Single substitutions in a minibinder against a Bradyrhizobium short-chain dehydrogenase

Target, a short-chain dehydrogenase from Bradyrhizobium: MRSVLITGANRGIGLALARQYATEGARIFACCRDPDGADKLRELTASSGGRLQMVQLDVADERSIASLKSTVGDQPIDILINNAGISGLSADRIEAAGYIATMRVNALAPMLVAQTLRENLTNSTEKKLVAITSIMGSISTAGGGKYAYRASKAALNNGMRGLSRDWARDGILVALLNPGWVQTEMVSGQTAYISAEECARGLIQQIAALTPATSGVFQDYRGVRIRW

Starting design, a minibinder of 87 residues: SAEIDRQIAALKRRYAATVAELSRLQNETIDIQAEPGEDDNIRKAAEIKRKTGLTAEQYLGKLVDEASNAEDRFEAQLKQLEEQRAQ

The two are predicted to dock like this:
């Protein structure tokens, strides 16, 4: 039975990923900051026949990340999805605490989660490490504004590409995926944009297609390469 | 009130249309950059340059900026209308 761990699983893309993997019969560690307030995730848990376990995880808290090892134990993790993130501040001024908080959540936490569960990846069949990144982390297309967010996604790209090189010896494959511009809260009048479900299906397809040749390559949910 | 609800619905429709168009343009431009030597993509990049004065790479950056700005405007406008509705 395939085992999947997803950070930020309580809404948006993370929830859509959890739903789709549950439909496929996977065992799921569905991580979120506040499981008691995650109504949609709780509903999915109730309908998943005991295969989905909600896990409290605050990716801003290094001790919370370290506790994943106790929660997961020695269980193999076939697919580890770093989806949790924050958009940061969009104010005209750079605020140091907010900048660092954005870097901690978006760039540091995925590295710490991967490191904490490295053995669980290595002992799995699929050995897939996934980072949900962003085209906004592309340096070649960098614009103005959103300084902390853009920097954090570029740092995530660079860190995960490094892991793709260093952990290849363990057979670990790394996916760096831009989900596209998903609009998860718009319903009325919407005719031609990407739902969280469409995005999740695309992401899952690219995770399934991951090979040593595509490990560490920056791609969108359709499998199209994005420049760094 | 019913007027504010109509304004929120209209705002959401306009934003949804903006997202759809910018998402389509972003994906199309990503495709051009992924296979820049393909005949279709050479032609499409030339058309972008003719219409905008930008390379495909520059145009993609512009589209990403426009999307970010549109989201910020939508969130600010929605917050303002929701505050008016609560009063």
């Amino acid at each position: 039975m395939r085992s999947v761990l997803i950070t930020g699983a309580n809404r948006g893309i993370g929830l859509a990923l959890a739903r789709q993997y549950a439909t496929e019969g996977a065992r799921i560690f569905a991580c979120c900051r506040d499981p008691d307030g995650a109504d949609k995730l709780r509903e999915l848990t109730a309908s998943s026949g005991g295969r989905l376990q909600m896990v409290q995880l605050d990716v801003a808290d290094e001790r919370s990340i370290a506790s994943l090892k106790s929660t997961v134990g020695d269980q193999p993790i076939d697919i580890l999805i770093n989806n949790a993130g924050i958009s940061g501040l969009s104010a005209d001024r750079i605020e140091a605490a907010g900048y660092i908080a954005t870097m901690r959540v978006n760039a540091l936490a995925p590295m710490l989660v991967a490191q904490t569960l490295r053995e669980n990846l290595t002992n799995s069949t699929e050995k897939k490490l996934v980072a949900i990144t962003s085209i906004m982390g592309s340096i070649s297309t960098a614009g103005g504004g959103k300084y902390a967010y853009r920097a954090s996604k570029a740092a995530l790209n660079n860190g995960m590409r490094g892991l793709s090189r260093d952990w290849a010896r363990d057979g670990i494959l790394v996916a760096l995926l831009n989900p596209g511009w998903v609009q998860t809260e718009m319903v009325s009048g919407q005719t031609a944009y990407i739902s969280a479900e469409e995005c999740a299906r695309g992401l899952i397809q690219q995770i399934a297609a991951l090979t040593p040749a595509t490990s560490g390559v920056f791609q969108d949910y359709r499998g199209v390469r994005i420049r760094w | 009130s019913a007027e504010i609800d109509r304004q929120i619905a209209a705002l959401k429709r306009r934003y949804a249309a903006t997202v759809a168009e910018l998402s389509r343009l972003q994906n199309e431009t990503i495709d051009i950059q992924a296979e820049p030597g393909e005949d279709d993509n050479i032609r499409k990049a030339a058309e972008i340059k003719r219409k905008t004065g930008l390379t495909a790479e520059q145009y993609l950056g512009k589209l990403v900026d426009e999307a970010s700005n549109a989201e910020d405007r939508f969130e600010a406008q929605l917050k303002q209308l929701e505050e008016q509705r609560a009063q």

The site is built mostly from target loops and can be read as three regions. The first runs from W181 to I194 and offers aromatic and aliphatic side chains. The second, from D220 to R227, mixes charged residues with Y221 and V224. The third comprises the helical residues I135, M136 and R150 and the loop residues from S140 to K146.

The starting binder meets this surface with helices 1 and 3. On helix 1, Y15, V19 and L22 gather around target W181, while N27, I30 and D31 face the second region. On helix 3, L60 and V64 lie against target I135, and A67 against W181. Binder E57, D65 and D72 form salt bridges with target R227, R150 and K146, respectively.

All structures and binding changes described here come from computational prediction, not from laboratory measurement. Each variant carries one substitution in the running best, initially the starting design, and is compared with it.

(1) V19M is predicted to enhance binding greatly. The valine on binder helix 1 rests against target W181 and Y193, and the methionine keeps both partners. Elsewhere, binder Q26 gains a hydrogen bond to target W181 and binder S68 comes to lie against target M136, while binder L22 loses its contact with W181. Methionine is longer and more flexible than valine but still nonpolar, so it plausibly fits the two aromatic rings more closely, although the rearranged contacts may also contribute. V19M is carried forward in the running best.

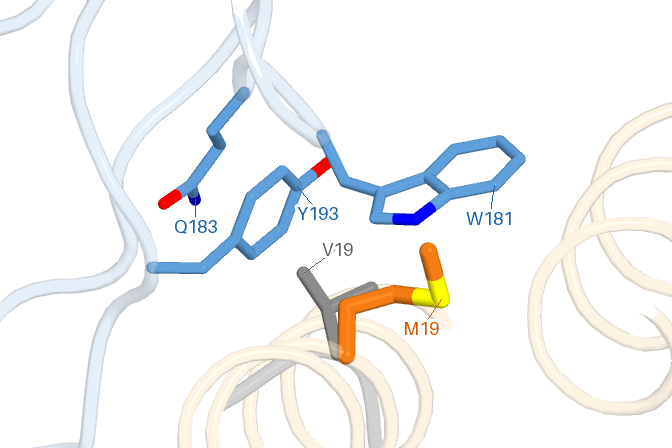
Binder substitution V19M, with the old side chain in gray, the new one in orange, and target W181, Q183 and Y193 in blue. These views use one predicted model apiece and draw its polar contacts as dashes; the text counts only contacts that most of the models share.

(2) With I30F, the binder is expected to grip the target far less well. In the running best, I30 on helix 1 makes a nonpolar contact with target V224. The variant cannot be placed on the target with confidence, so the contacts of the phenylalanine are unknown. Since both side chains are hydrophobic, the likely difficulty is shape, with a broad, rigid ring failing to fit where a compact aliphatic group does. I30 is retained.

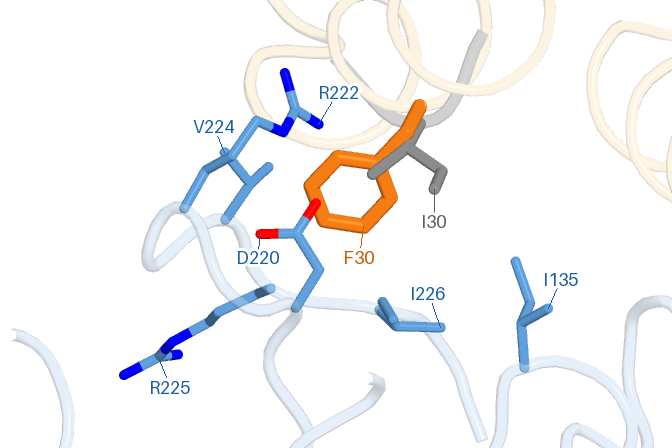
I30F superimposed on the earlier design's pose, with target I135, D220, R222, V224, R225 and I226.

(3) With L60F, the modelled complex seems much more loosely bound. L60, on binder helix 3, sits against target T141, and no reliable binding arrangement emerges once it is replaced. The space beside this target loop may accept a leucine yet be too confined for an aromatic ring, though no specific clash can be identified. The running best is unchanged.

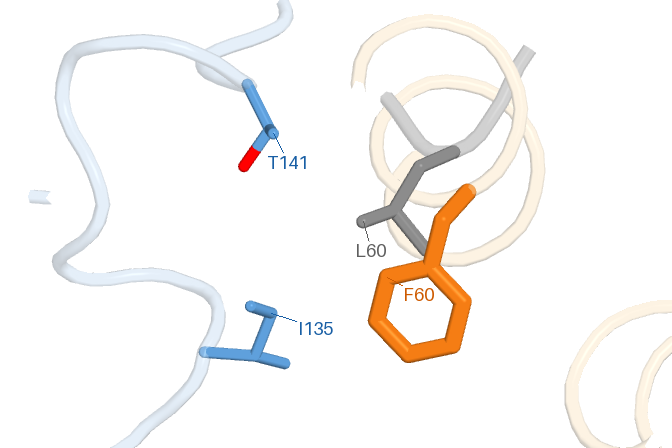
L60F on the binder, shown with target I135 and T141.

(4) For D31P, the prediction is a large reduction in binding. D31, on binder helix 1, forms a salt bridge with target R222, whereas the proline touches target V224 instead. The substitution removes a negative charge that complements the arginine. Proline also lacks a backbone amide hydrogen and tends to distort helices, so this variant alone cannot separate the loss of charge from an effect on the backbone. It is not carried forward.

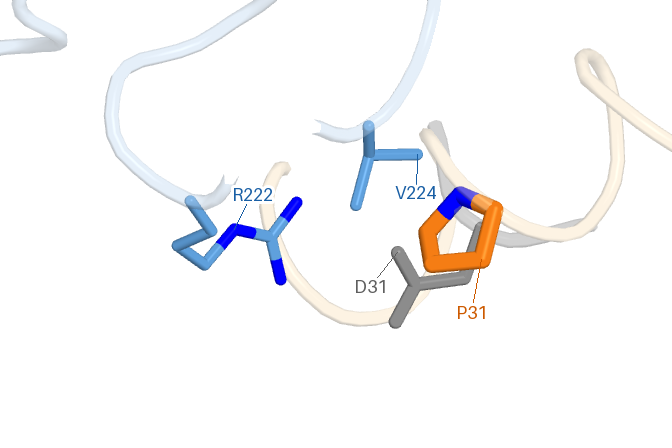
Binder position 31 in D31P, beside target R222 and V224.

(5) With D31Y, the binder's computed hold on the target is far weaker. Tyrosine cannot reproduce the aspartate's salt bridge to target R222, and the placement of the variant is too uncertain to assign new contacts. Tyrosine is much easier for a helix to accommodate than proline, so the two results together point to the missing carboxylate as a shared cause. The bulk of the ring may add to the cost. D31 stays.

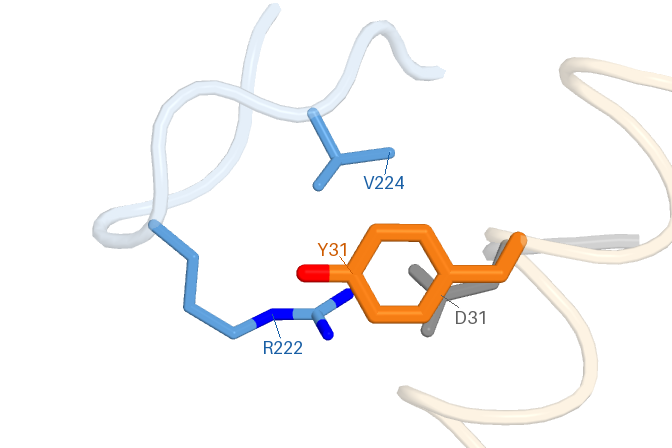
D31Y overlaid on the earlier design's pose, with target R222 and V224.

(6) With E82L, the predicted complex seems about as tightly bound as before. Position 82 lies near the end of binder helix 3, where neither glutamate nor leucine makes a persistent contact with the target. A hydrophobic side chain generally helps an interface when it can be buried against a partner, and this one appears to have none. The substitution is not kept.

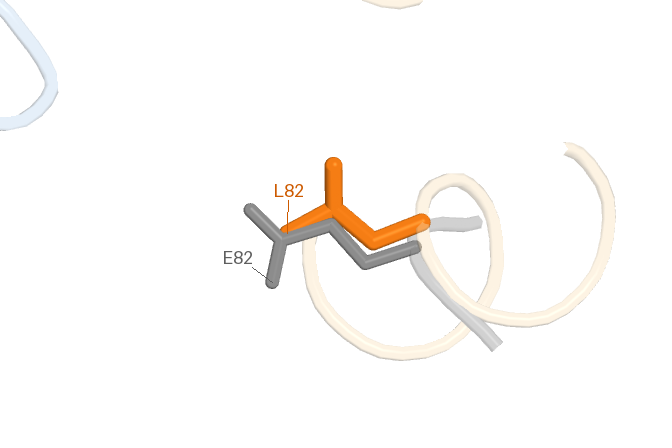
E82L on the binder, with no target residue near enough to be drawn.

(7) M19R is predicted to reduce binding sharply. Binder M19 lies against both W181 and Y193 of the target. The arginine keeps the W181 contact and adds a hydrogen bond to the backbone of target V182, but it no longer meets Y193, and binder S68 loses a hydrogen bond to target K146. The new bond apparently does not repay these losses and the cost of drawing a charged group away from water. Taken with valine and methionine, the result suggests that this position needs nonpolar character as well as reach. M19 is retained.

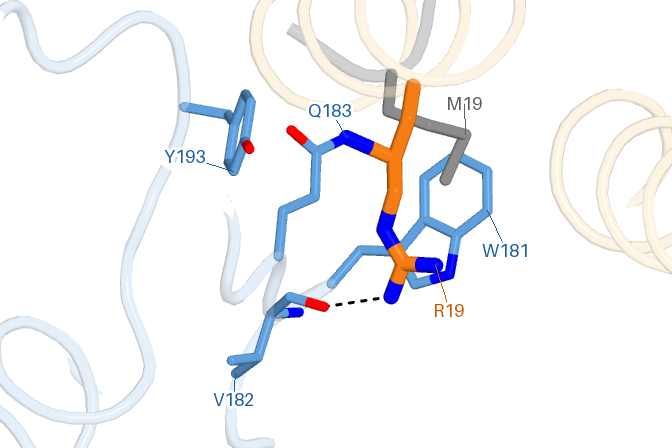
M19R among target residues W181, V182, Q183 and Y193.

(8) With Y15L, the binder is expected to hold the target much less firmly. In the running best, Y15 on helix 1 only grazes target Y193, and the leucine variant has no dependable placement on the target. So slight a contact does not explain so large a loss. The tyrosine may support the binder's own fold or the seating of helix 1, but this is conjecture. Y15 remains in the running best.

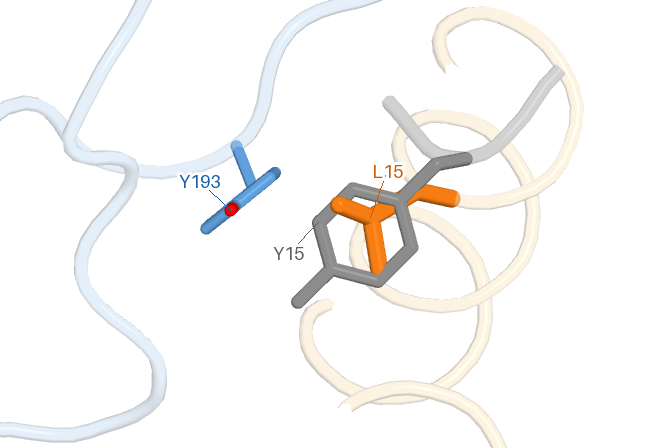
Y15L placed on the earlier design's pose, next to target Y193.

(9) With D65P, the complex appears far looser in the prediction. D65, within binder helix 3, pairs with target R150 in a salt bridge, and the variant yields no trustworthy bound structure. Proline removes the charge and may also bend the helix directly beside binder V64, which contacts target I135. Either effect could account for the outcome, and this substitution does not distinguish them. D65 is kept.

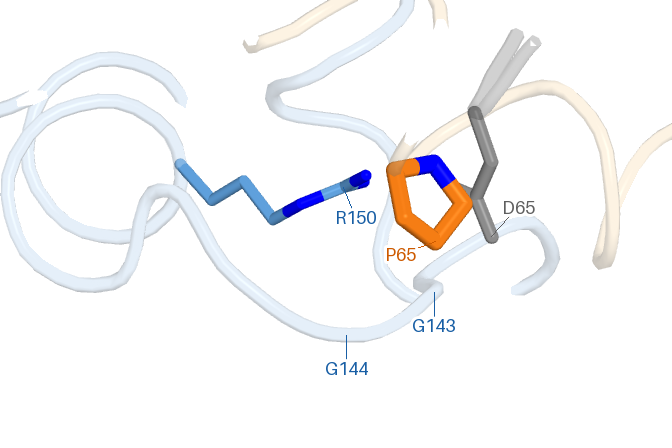
D65P superimposed on the earlier design's pose, with target G143, G144 and R150.

(10) For A16V, the prediction is enhanced binding. The alanine on binder helix 1 only just reaches target Y193, whereas the valine nestles against V187, Q190 and Y193. Its two extra methyl groups probably fill space left open beside this target loop, burying more surface without introducing a charge. The position is about one helical turn from binder M19, so the two residues form a nonpolar patch that shares target Y193. A16V joins V19M in the running best.

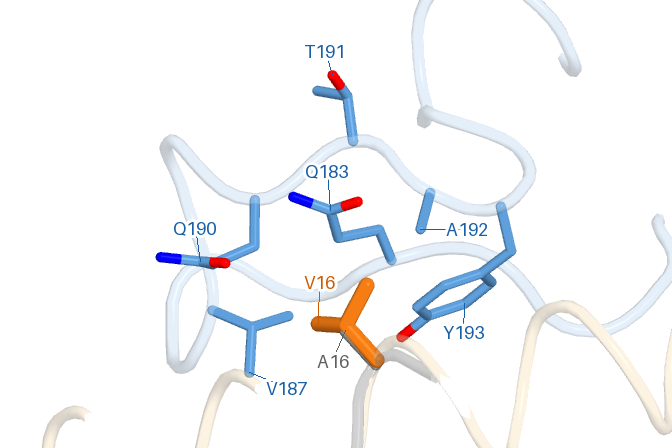
A16V with the surrounding target residues Q183, V187, Q190, T191, A192 and Y193.

(11) With N27H, the binder is predicted to grip the target better. N27, on binder helix 1, makes a hydrogen bond to target Y221 and leans on R222. The histidine gives up that hydrogen bond and lies against both residues. A small, flat imidazole ring is well suited to packing beside aromatic and arginine side chains, and here that fit seems to be worth more than the polar bond it replaces. N27H is carried forward with V19M and A16V.

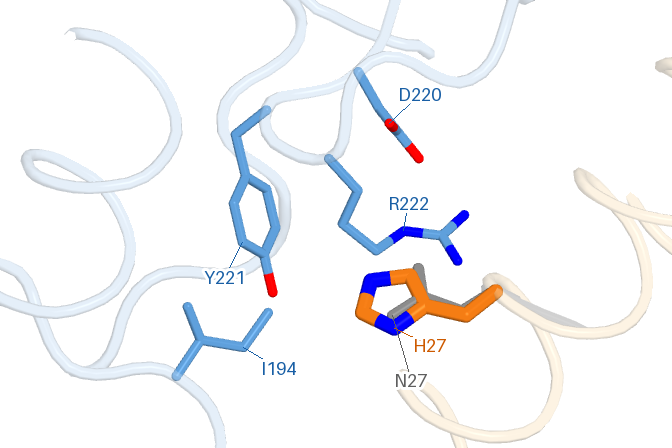
N27H on the binder, facing target I194, D220, Y221 and R222.

(12) With E71M, the modelled complex seems roughly as tight as the running best. E71, on binder helix 3, already rests on target W181, and the methionine does the same without adding a partner. The methylene groups of glutamate may supply most of the useful contact available here, leaving little to gain from a fully nonpolar side chain. E71 is retained.

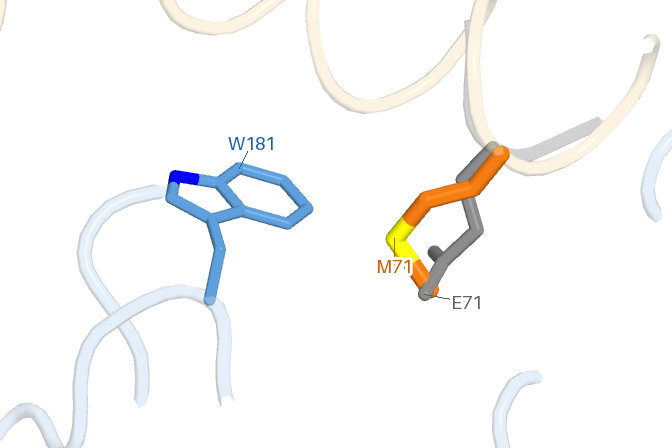
Binder substitution E71M beside target W181.

(13) L78M is predicted to leave binding essentially unchanged. Both leucine and methionine at this position on binder helix 3 contact target M186. Elsewhere, binder A20 gains a contact with target A192, while the contacts of binder K12 with target Q190 and binder E75 with target M186 are lost. The two similarly sized nonpolar residues appear to serve equally well, and the surrounding shifts may offset one another or matter little. The running best keeps L78.

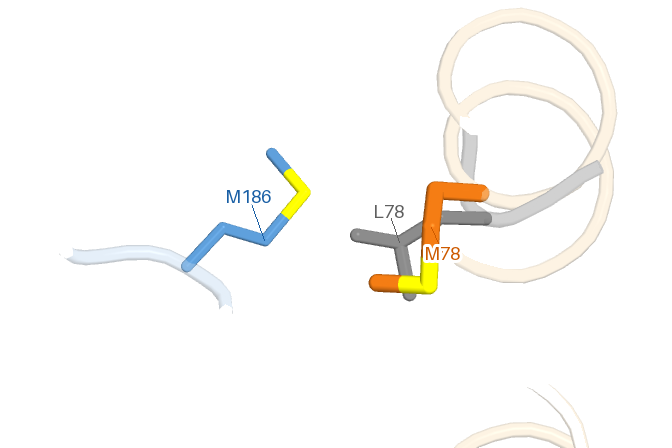
L78M on the binder, shown with target M186.

(14) With I30D, the binder's expected grip on the target is far worse. The isoleucine on helix 1 lies against target V224, and with aspartate in its place the binding arrangement becomes uncertain. A short, charged side chain is a poor partner for valine, and the nearby target arginines apparently do not compensate. Together with I30F, this suggests that position 30 is selective for both hydrophobicity and shape. The substitution is not adopted.

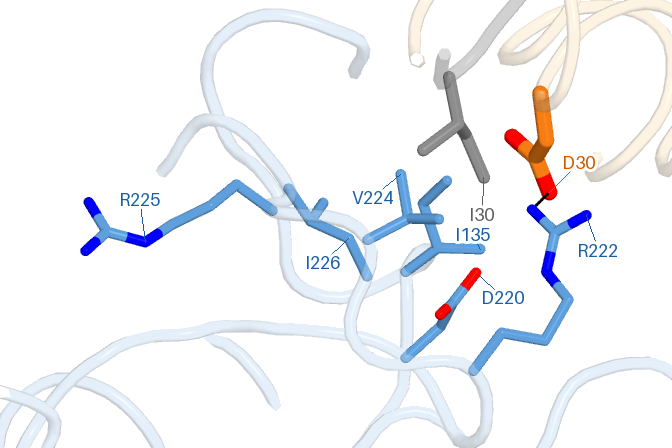
I30D with target I135, D220, R222, V224, R225 and I226.

(15) With E71Q, the computed complex seems about as tightly bound as before. Binder E71 sits against target W181, while the glutamine only brushes it. Neither the removal of the charge nor the lighter contact has a clear effect. Glutamate, methionine and glutamine all fare similarly, which implies that this contact contributes little despite involving a central target residue. E71 again stays.

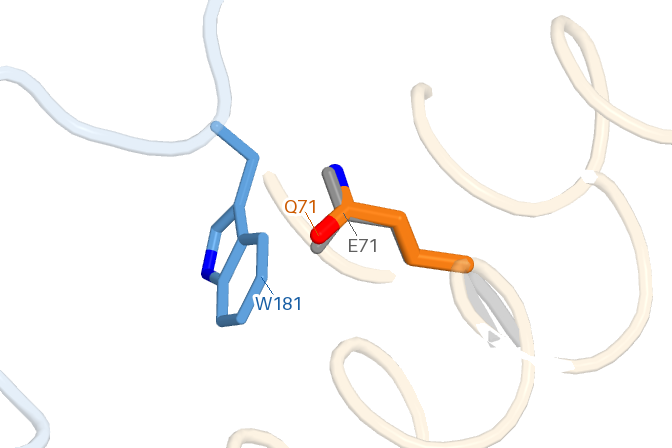
Binder position 71 in E71Q, next to target W181.

(16) For R13A, the prediction is no appreciable change in binding. R13, on binder helix 1, makes only marginal contact with target Q190, as does the alanine. That a long, charged side chain can be cut back to a methyl group with so little effect suggests that it is peripheral to the interface. The running best retains R13.

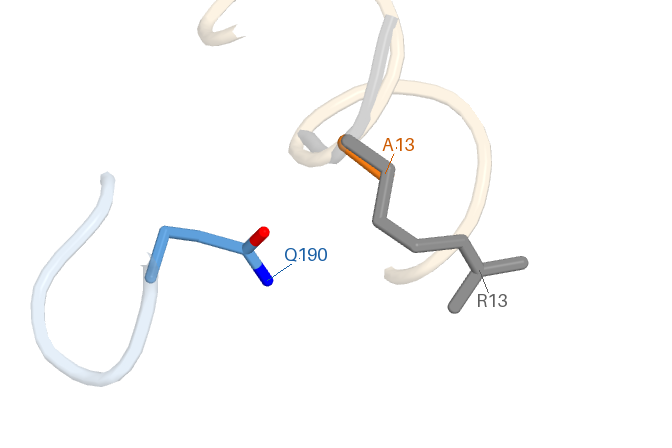
R13A on the binder, shown with target Q190.

(17) With H27Y, the binder is predicted to grip the target less well. Histidine and tyrosine on binder helix 1 both lie against target Y221 and R222, so the contacts alone do not explain the difference. One reading consistent with asparagine, histidine and tyrosine is that a ring is useful here but the larger one fits less comfortably. H27 is retained.

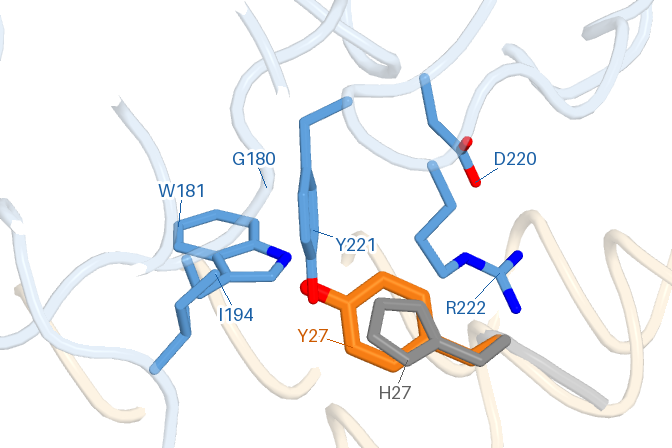
H27Y among target residues G180, W181, I194, D220, Y221 and R222.

The best design overall is variant 11, which combines A16V, V19M and N27H, all on helix 1. Its interface is modelled with confidence, and its predicted binding is far better than that of the starting design.

Final design: SAEIDRQIAALKRRYVATMAELSRLQHETIDIQAEPGEDDNIRKAAEIKRKTGLTAEQYLGKLVDEASNAEDRFEAQLKQLEEQRAQ

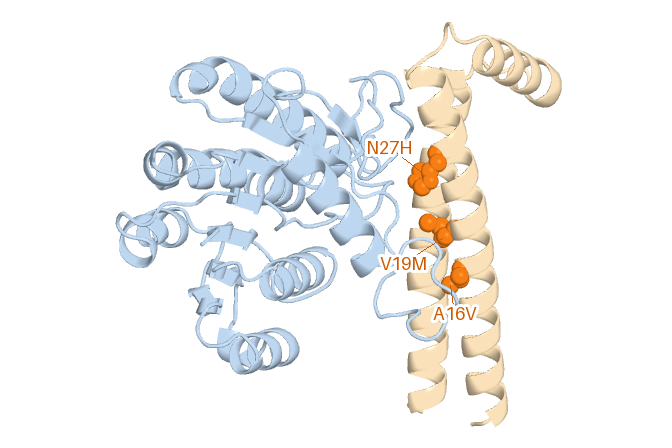
The whole final complex, with the target in pale blue, the binder in pale orange, and the side chains that differ from the start (V16, M19 and H27) as orange spheres.

Against this target, the predictions favor a binder that fits nonpolar side chains to the loop region bearing W181, V187 and Y193. Binder position 19 does best with a long, flexible, uncharged methionine that meets both aromatic rings, and position 16 does better with valine than with alanine. Binder Y15, which lies against target V187 in the final complex, is worth preserving even though its role is unclear. Farther along helix 1, the preferences are a small histidine ring at 27 against target Y221 and R222, an aliphatic isoleucine at 30 against V224, and an acidic residue at 31 to pair with R222.

On helix 3, the predictions favor leucine at 60 against target T141 and aspartate at 65 opposite R150. The final interface also includes salt bridges from binder E57 and D72 to target R227 and K146, and a hydrogen bond from binder Q26 to target W181, although no variant tests these individually. Binder positions 13, 71, 78 and 82 tolerate the substitutions examined but show no predicted gain. The computed outcomes argue against proline in place of the helical, salt-bridging aspartates, against charge at positions 19 and 30, and against large aromatic rings at positions 27, 30, 31 and 60.